Engineer: The target is the bifunctional phosphopantothenoylcysteine decarboxylase/phosphopantothenate--cysteine ligase CoaBC.

Target sequence: MRIVVTAGPTREPIDPVRFISNRSSGKMGYAIAEAALERGDVVTLISGPVAITPPKEAALVQITTSDELYAAVHQHVRDADVLVMCAAVSDYKPTQAATRKLEKQTRDFSLPLTPTRDILASLAREDRSCLVVGFAAETHDLETRARTKLARKNCDMIVANDVSGTDLGMESDYNAVTVFFANGDRKQITRAKKRIVARELMKIISEMIEKRLTKKT

Starting nanobody sequence: EVQLVESGGGLVQPGGSLTLSCAASGFTFSSYDMAWYRQAPGKKRELVAGILADGLALYMDSVKGRFTISRDNAKNSVYLQMNSLRAEDTAVYYCARDSWDSGFSESNVLSWGQGTLVTVSS

Backbone model:
């Protein structure tokens, strides 16, 4: 199958030197891309800046900003069977990036921010036949927030983990996730290395795609 | 109130070029994503290319490398440069105003132009 995976953080420029970003290594998204390649899938990896060497067999699309990610997703999703939105997209960006490095001042500095595009919400099922997998990292009320995101974001499933702990989540080699499906079902993947979690997720995704194909003549 | 007026369509031979233009009025042009769609005879209307408010472009695979979308916010205009035209590019081309986060979904287009016919025939 043809799969698009987004990974890593976006960087929203303040000036030519500085940016707003998330603490994301890209490990989970890269693990999913590798698991898909192990299954023989055709992989497009849309990646923000990370220190991980991309798998050679994936078609790499490098992006930096949330707007670049938005454009890249909508360019590639129309031909995909699956979209996995695992990138850490900033919720806000500077309203206007400065063209020159901002000078340090002795007074308080205010930086106006504007919302970034909601990429998951922008995906309409009528225009795309692809299965959409969202990710949610929540500090509290994991199931409630994940199900709300599932309903509001036009996803077929949300993969959710609790990041309120002292050091787990984005930078860890381990993950534990609960998968929430649009039909109301849930499935838990117990704590394991990210590559093992990715293989289990790809198994679930592959099973969902197979069910869709057997429903069509 | 809102108007999108396409121009530049016509008859062209395979391998030829055309430039489509869309003049926009009745809204704050610089605040909206814009797109070109096309509808070939007997087919559904399809996205060709999109352009974000800040000028970042995207293209469907069928036209990537041959077509270029651009905008001029000072002139409230969107352009489609079409090169290396093929018979399958024959369609009515529509300028579309999109919301900033609709994902270029046809069902979410806010405003349509009347269309301009492009015919690619030897």
């Amino acid at each position: 199958m043809r799969i698009v995976v987004t990974a890593g953080p976006t960087r929203e420029p303040i000036d030519p030197v500085r940016f707003i970003s998330n603490r994301s290594s890209g490990k989970m998204g890269y693990a999913i891309a590798e698991a898909a390649l192990e299954r023989g899938d055709v992989v497009t990896l849309i990646s923000g800046p990370v220190a991980i060497t991309p798998p050679k067999e994936a078609a790499l699309v490098q992006i930096t900003t949330s707007d670049e990610l938005y454009a890249a997703v909508h360019q590639h999703v129309r031909d995909a069977d699956v979209l996995v939105m695992c990138a850490a997209v900033s919720d806000y960006k500077p309203t206007q990036a400065a063209t020159r490095k901002l000078e340090k001042q002795t007074r308080d500095f205010s930086l106006p921010l504007t919302p970034t595009r909601d990429i998951l919400a922008s995906l309409a099922r009528e225009d795309r036949s692809c299965l959409v997998v969202g990710f949610a990292a929540e500090t509290h009320d994991l199931e409630t927030r994940a199900r709300t995101k599932l309903a509001r974001k036009n996803c077929d499933m949300i993969v959710a983990n609790d990041v309120s702990g002292t050091d787990l989540g984005m930078e860890s080699d381990y993950n534990a996730v609960t998968v929430f499906f649009a039909n109301g079902d849930r499935k838990q993947i117990t704590r394991a290395k990210k590559r093992i979690v990715a293989r289990e997720l790809m198994k679930i995704i592959s099973e969902m795609i197979e069910k869709r194909l057997t429903k069509k003549t | 109130e809102v108007q999108l007026v396409e121009s530049g369509g016509g008859l062209v031979q395979p391998g030829g070029s055309l430039t489509l233009s869309c003049a926009a009025s009745g809204f704050t042009f610089s605040s909206y994503d814009m797109a070109w769609y096309r509808q070939a005879p007997g087919k559904k209307r399809e996205l060709v290319a999109g352009i974000l408010a800040d000028g970042l472009a995207l293209y469907m695979d069928s036209v990537k490398g041959r077509f270029t979308i651009s905008r001029d916010n000072a002139k409230n205009s969107v352009y489609l440069q079409m090169n290396s035209l093929r018979a399958e590019d024959t369609a009515v081309y529509y300028c579309a105003r999109d919301s900033w986060d609709s994902g270029f979904s046809e069902s979410n287009v806010l405003s349509w132009g009347q269309g301009t016919l492009v015919t690619v025939s030897s």

Analyst: All structures and effects here come from computation, and none is measured experimentally.

Engineer: With each chain numbered sequentially, the first binder mutant has L to V at position 56 in CDR2, plus D to L at position 101 and S to P at position 105 in CDR3. What happens?

Analyst: It is predicted to weaken binding greatly. Originally, L56 rests against the target's helical D67, E68 and A71, D101 grazes the target, and S105 hydrogen-bonds to target D127. The mutant has no reliable placement, and the three effects cannot be separated.

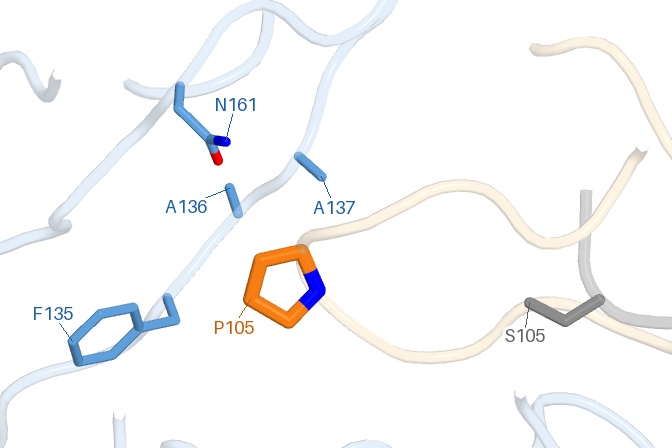
S to P at position 105, with the old side chain gray, the new one orange, and target F135, A136, A137 and N161 blue. In every panel, a dashed line is a polar contact in that particular model; the text goes by what most predictions agree on, which may be fewer bonds.

Engineer: What about S to N at position 105 alone?

Analyst: Predicted binding is far weaker, so the start remains the running best. The longer asparagine may fail to reproduce serine's bond to target D127 in this version of the loop, but there is no dependable pose to check.

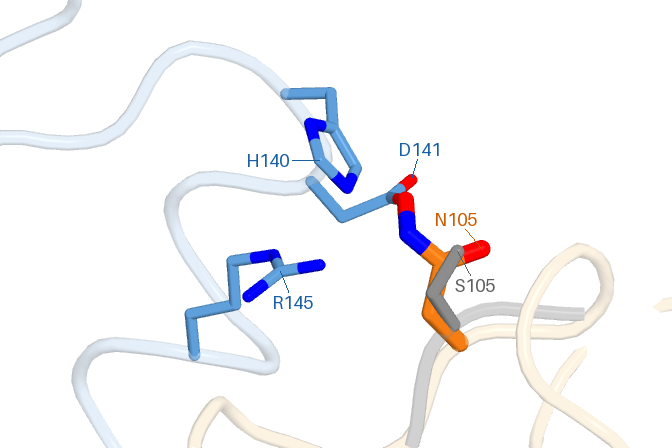
S to N at position 105, with target H140, D141 and R145.

Engineer: And S to N at position 105 together with W to K at position 100 and D to G at position 101, all in CDR3?

Analyst: That combination is predicted to strengthen binding and becomes the running best. K100 lies against target R117 as tryptophan does, though it brings like charges together. G101, like the aspartate, makes only light contact. N105 rests on target D127 without serine's hydrogen bond, while binder S107 and N108 gain bonds to D127. Glycine may let the loop settle differently, though this mutant alone cannot assign credit.

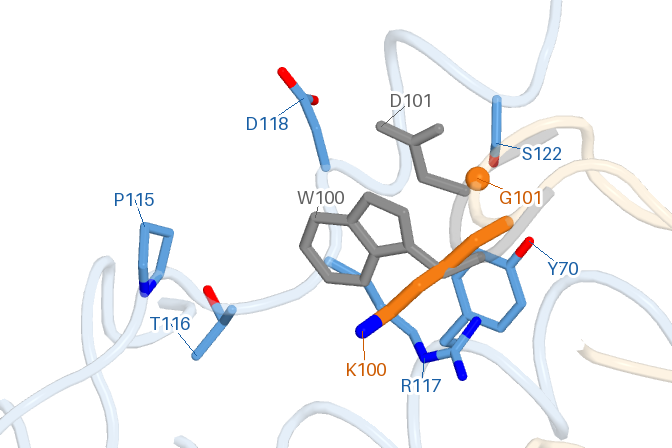
D to G at position 101 and W to K at position 100, with target Y70, R117, D118 and S122.

Engineer: How about D to Q at position 33 in CDR1, D to Q at position 54 in CDR2 and N to R at position 108 in CDR3?

Analyst: These are predicted to weaken binding sharply. In the running best, D33 forms a salt bridge with target R117, N108 bonds to target D127, and D54 sits near the like-charged target D67. Losing the attractions may outweigh easing that repulsion, but the mutant's placement is too uncertain to tell.

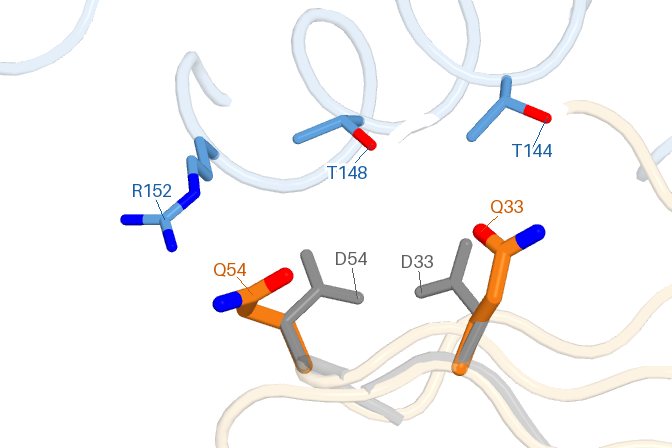
D to Q at positions 54 and 33, with target T144, T148 and R152.

Engineer: What comes of D to T at position 33, with L to E at position 52 and L to V at position 58 in CDR2?

Analyst: A large loss in predicted binding, with no trustworthy pose. Threonine cannot keep the salt bridge. L52 nestles against target D67, Y70 and R117, so glutamate would put an acid beside D67, and valine may fall short of target A71, which L58 touches. Any of these could contribute.

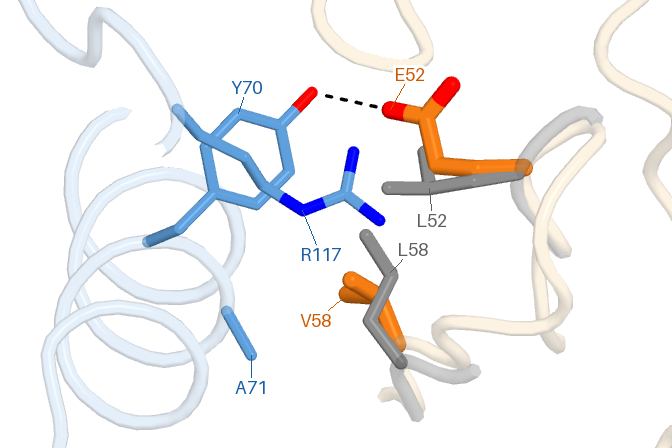
L to E at position 52 and L to V at position 58, with target Y70, A71 and R117.

Engineer: What does G to S at position 101 do?

Analyst: It is predicted to weaken binding severely, so glycine stays. G101 only brushes target Y70, R117, A121 and S122, and the serine mutant cannot be placed reliably. Such faint contacts don't explain the loss. Perhaps the loop needs a backbone shape that glycine adopts easily.

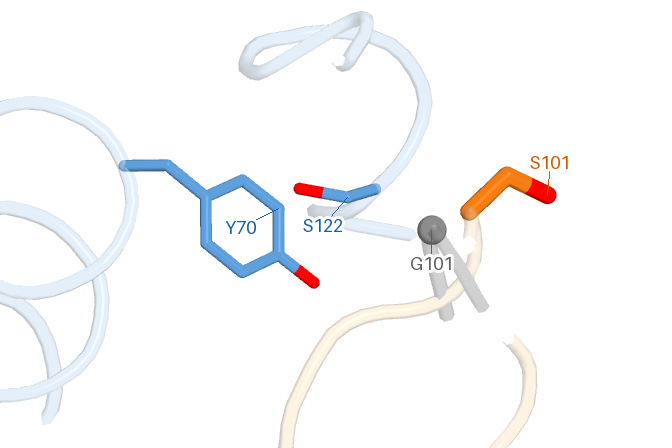
G to S at position 101, with target Y70 and S122.

Engineer: And K to W at position 100?

Analyst: Restoring tryptophan is predicted to strengthen binding, giving a new running best. Both residues lie against target R117, but the aromatic ring offers a broad surface without positive charge, which probably outweighs the loss of binder N108's bond to target D127. This design differs from the mutant with only S to N at position 105 just by G101, so glycine makes the difference in that setting.

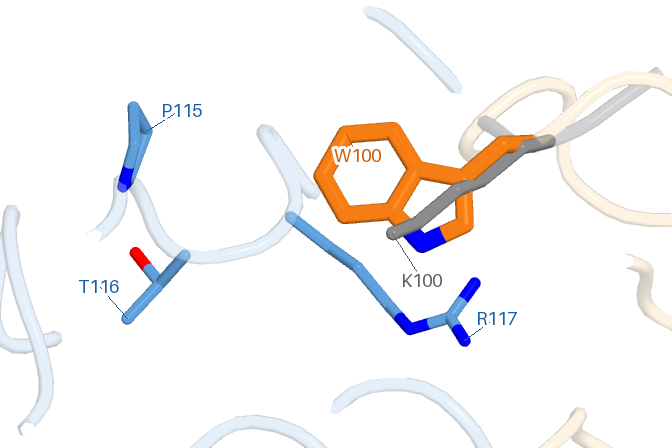
K to W at position 100, with target P115, T116 and R117.

Engineer: Take A to E at position 53 in CDR2, with S to T at position 102 and N to E at position 105 in CDR3. How does that fare?

Analyst: Binding is predicted to weaken greatly. Beforehand, all three touch the target lightly: A53 at R117, S102 at Y70 and S122, and N105, in this model, at R78 and A124. No credible pose emerges afterwards. Extra acids may suit this acid-rich site poorly, but no single change is isolated.

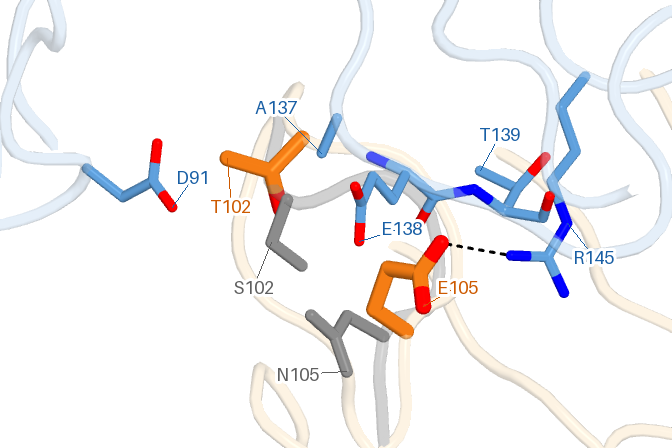
N to E at position 105 and S to T at position 102, with target D91, A137, E138, T139 and R145.

Engineer: What about G to Y at position 101?

Analyst: Predicted binding drops steeply. Glycine skims target Y70, R117, D118 and S122, whereas the tyrosine mutant has no settled position. Since even serine fares badly, I suspect either a need for backbone freedom or a lack of room for any side chain.

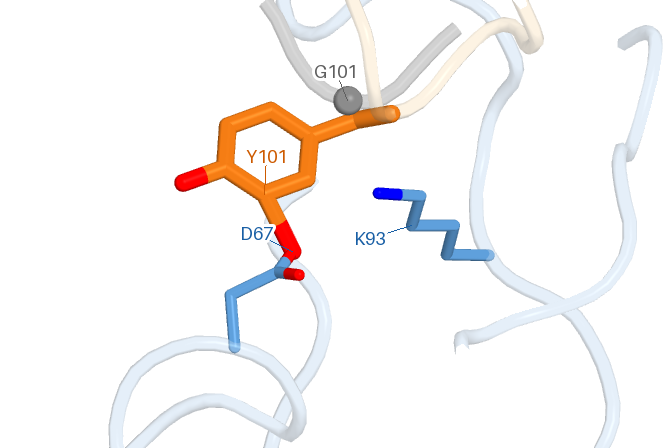
G to Y at position 101, with target D67 and K93.

Engineer: Further along CDR3, what does G to P at position 103 do?

Analyst: It is predicted to weaken binding by a wide margin. The G103 backbone hydrogen-bonds to target Y70, H74 and R78. Proline lacks the backbone amide hydrogen and restricts the chain, which plausibly disrupts that network, although its own contacts are unresolved.

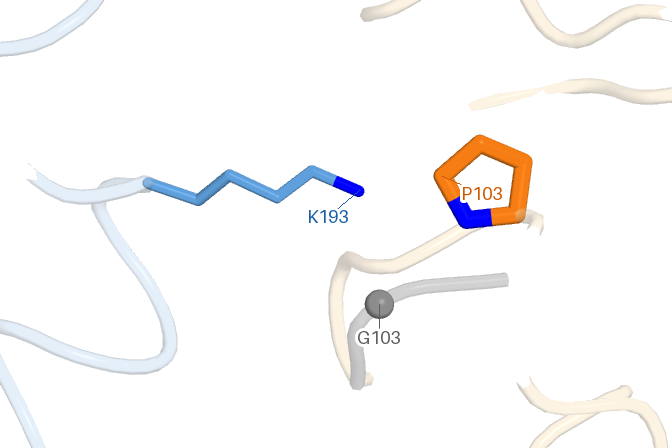
G to P at position 103, with target K193.

Engineer: And S to P at position 102, next door?

Analyst: Much weaker binding is expected here too. S102 has only glancing contact with target Y70 and S122, and the mutant lacks a convincing pose. Lying between G101 and G103, proline may distort the turn that presents the backbone to the target.

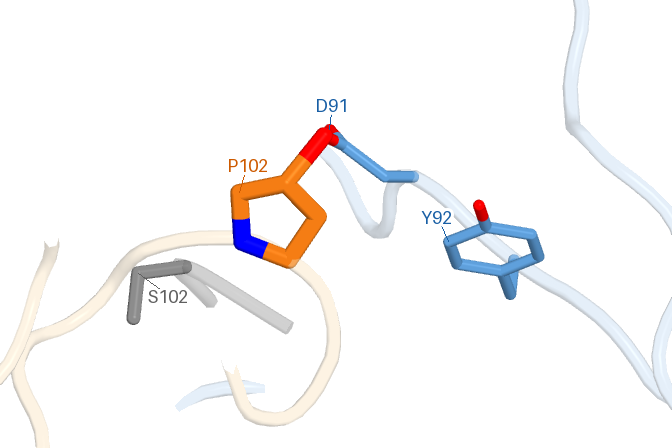
S to P at position 102, with target D91 and Y92.

Engineer: How does A to T at position 53 fare?

Analyst: It is predicted to strengthen binding and joins the running best. Threonine, like alanine, just grazes target R117, so local contacts don't explain the gain. Elsewhere, binder N105 acquires a hydrogen bond to the backbone of target S122, suggesting an indirect adjustment of the fit.

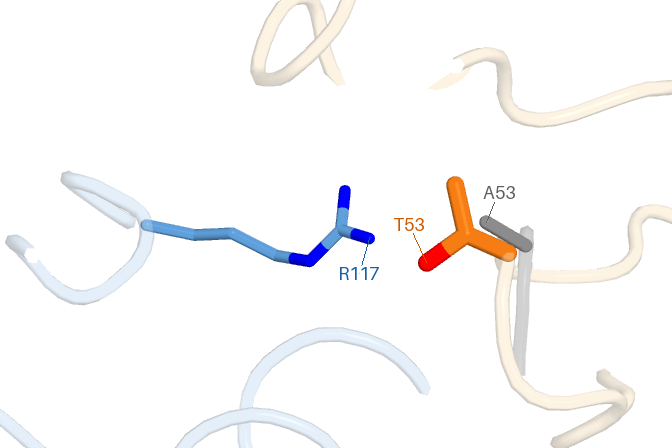
A to T at position 53, with target R117.

Engineer: What about G to D at position 101, G to P at position 103 and N to S at position 105?

Analyst: Together they are predicted to weaken binding drastically, leaving no reliable pose. They replace the lightly touching G101, the backbone-bonded G103, and N105, which bonds to target S122 and leans on D127. Proline at 103 is damaging alone in an earlier background and could suffice, but the shares are unknown.

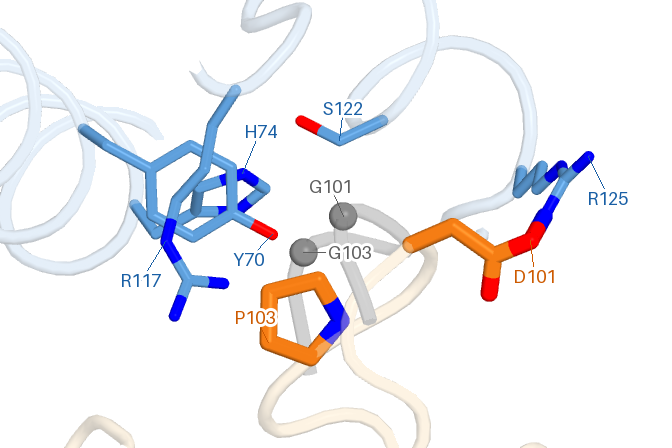
G to P at position 103 and G to D at position 101, with target Y70, H74, R117, S122 and R125.

Engineer: What follows from W to E at position 100?

Analyst: Far weaker predicted binding. W100 now covers target T116 and R117, and although glutamate could in principle pair with arginine, no dependable complex appears. With tryptophan preferred and lysine tolerated, nonpolar surface seems to matter more here than opposite charge.

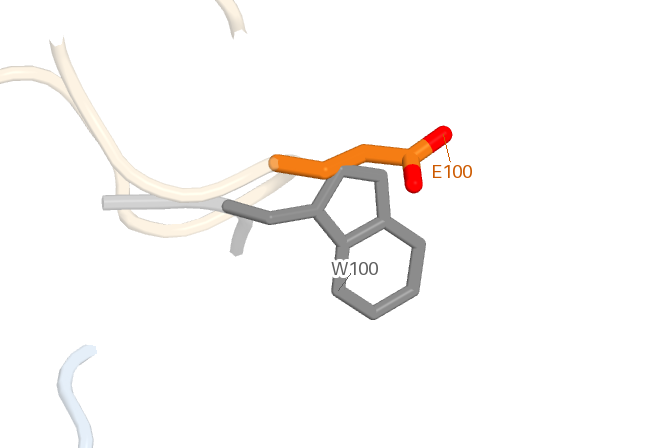
W to E at position 100, with no target residue close enough to be drawn.

Engineer: And D to V at position 33?

Analyst: This is predicted to weaken binding heavily, and the running best stands. The mutant's pose is uncertain, but valine cannot form aspartate's salt bridge to target R117. That likely explains the loss and fits the mutants carrying glutamine or threonine here.

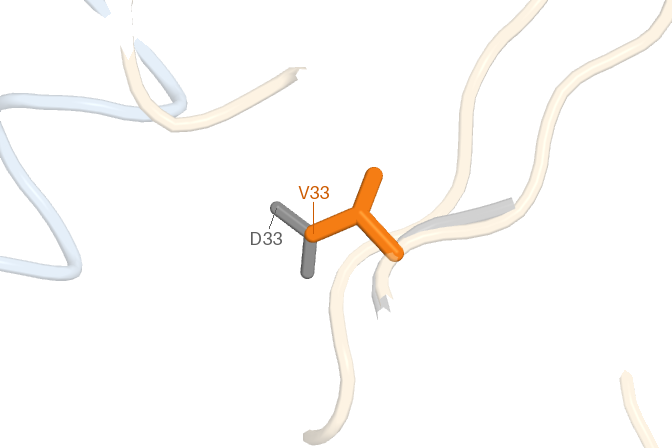
D to V at position 33, with no target residue near enough to be shown.

Engineer: Which design is best overall?

Analyst: It carries A to T at position 53, D to G at position 101 and S to N at position 105. Its interface is modelled with confidence, and its predicted binding is far stronger than the start's.

Final sequence: EVQLVESGGGLVQPGGSLTLSCAASGFTFSSYDMAWYRQAPGKKRELVAGILTDGLALYMDSVKGRFTISRDNAKNSVYLQMNSLRAEDTAVYYCARDSWGSGFNESNVLSWGQGTLVTVSS

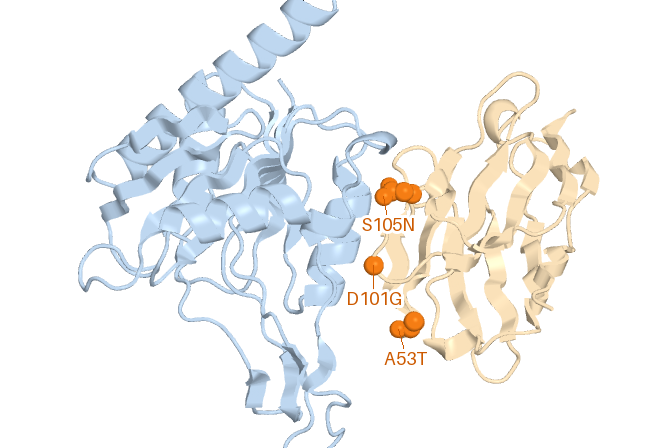
The whole final complex, with the target pale blue, the binder pale orange and side chains that differ from the start as orange spheres.

Engineer: So what does this target want from a binder?

Analyst: The predictions favor meeting target R117 with an aspartate at binder position 33 and a broad aromatic ring at 100. In CDR3 they favor glycines at 101 and 103 with serine between them. The G103 backbone bonds to target Y70, H74 and R78, and the F104 backbone also reaches R78. Asparagine suits 105 when G101 is present, bonding to target S122 while binder S107 bonds to target D127.

In CDR2, threonine is favored over alanine at 53, and leucines at 52, 56 and 58 cover the target's helical residues from D67 to Q75, though none is varied alone. The predictions argue against proline at 102 or 103, a side chain at 101, glutamate at 100 and losing the acid at 33.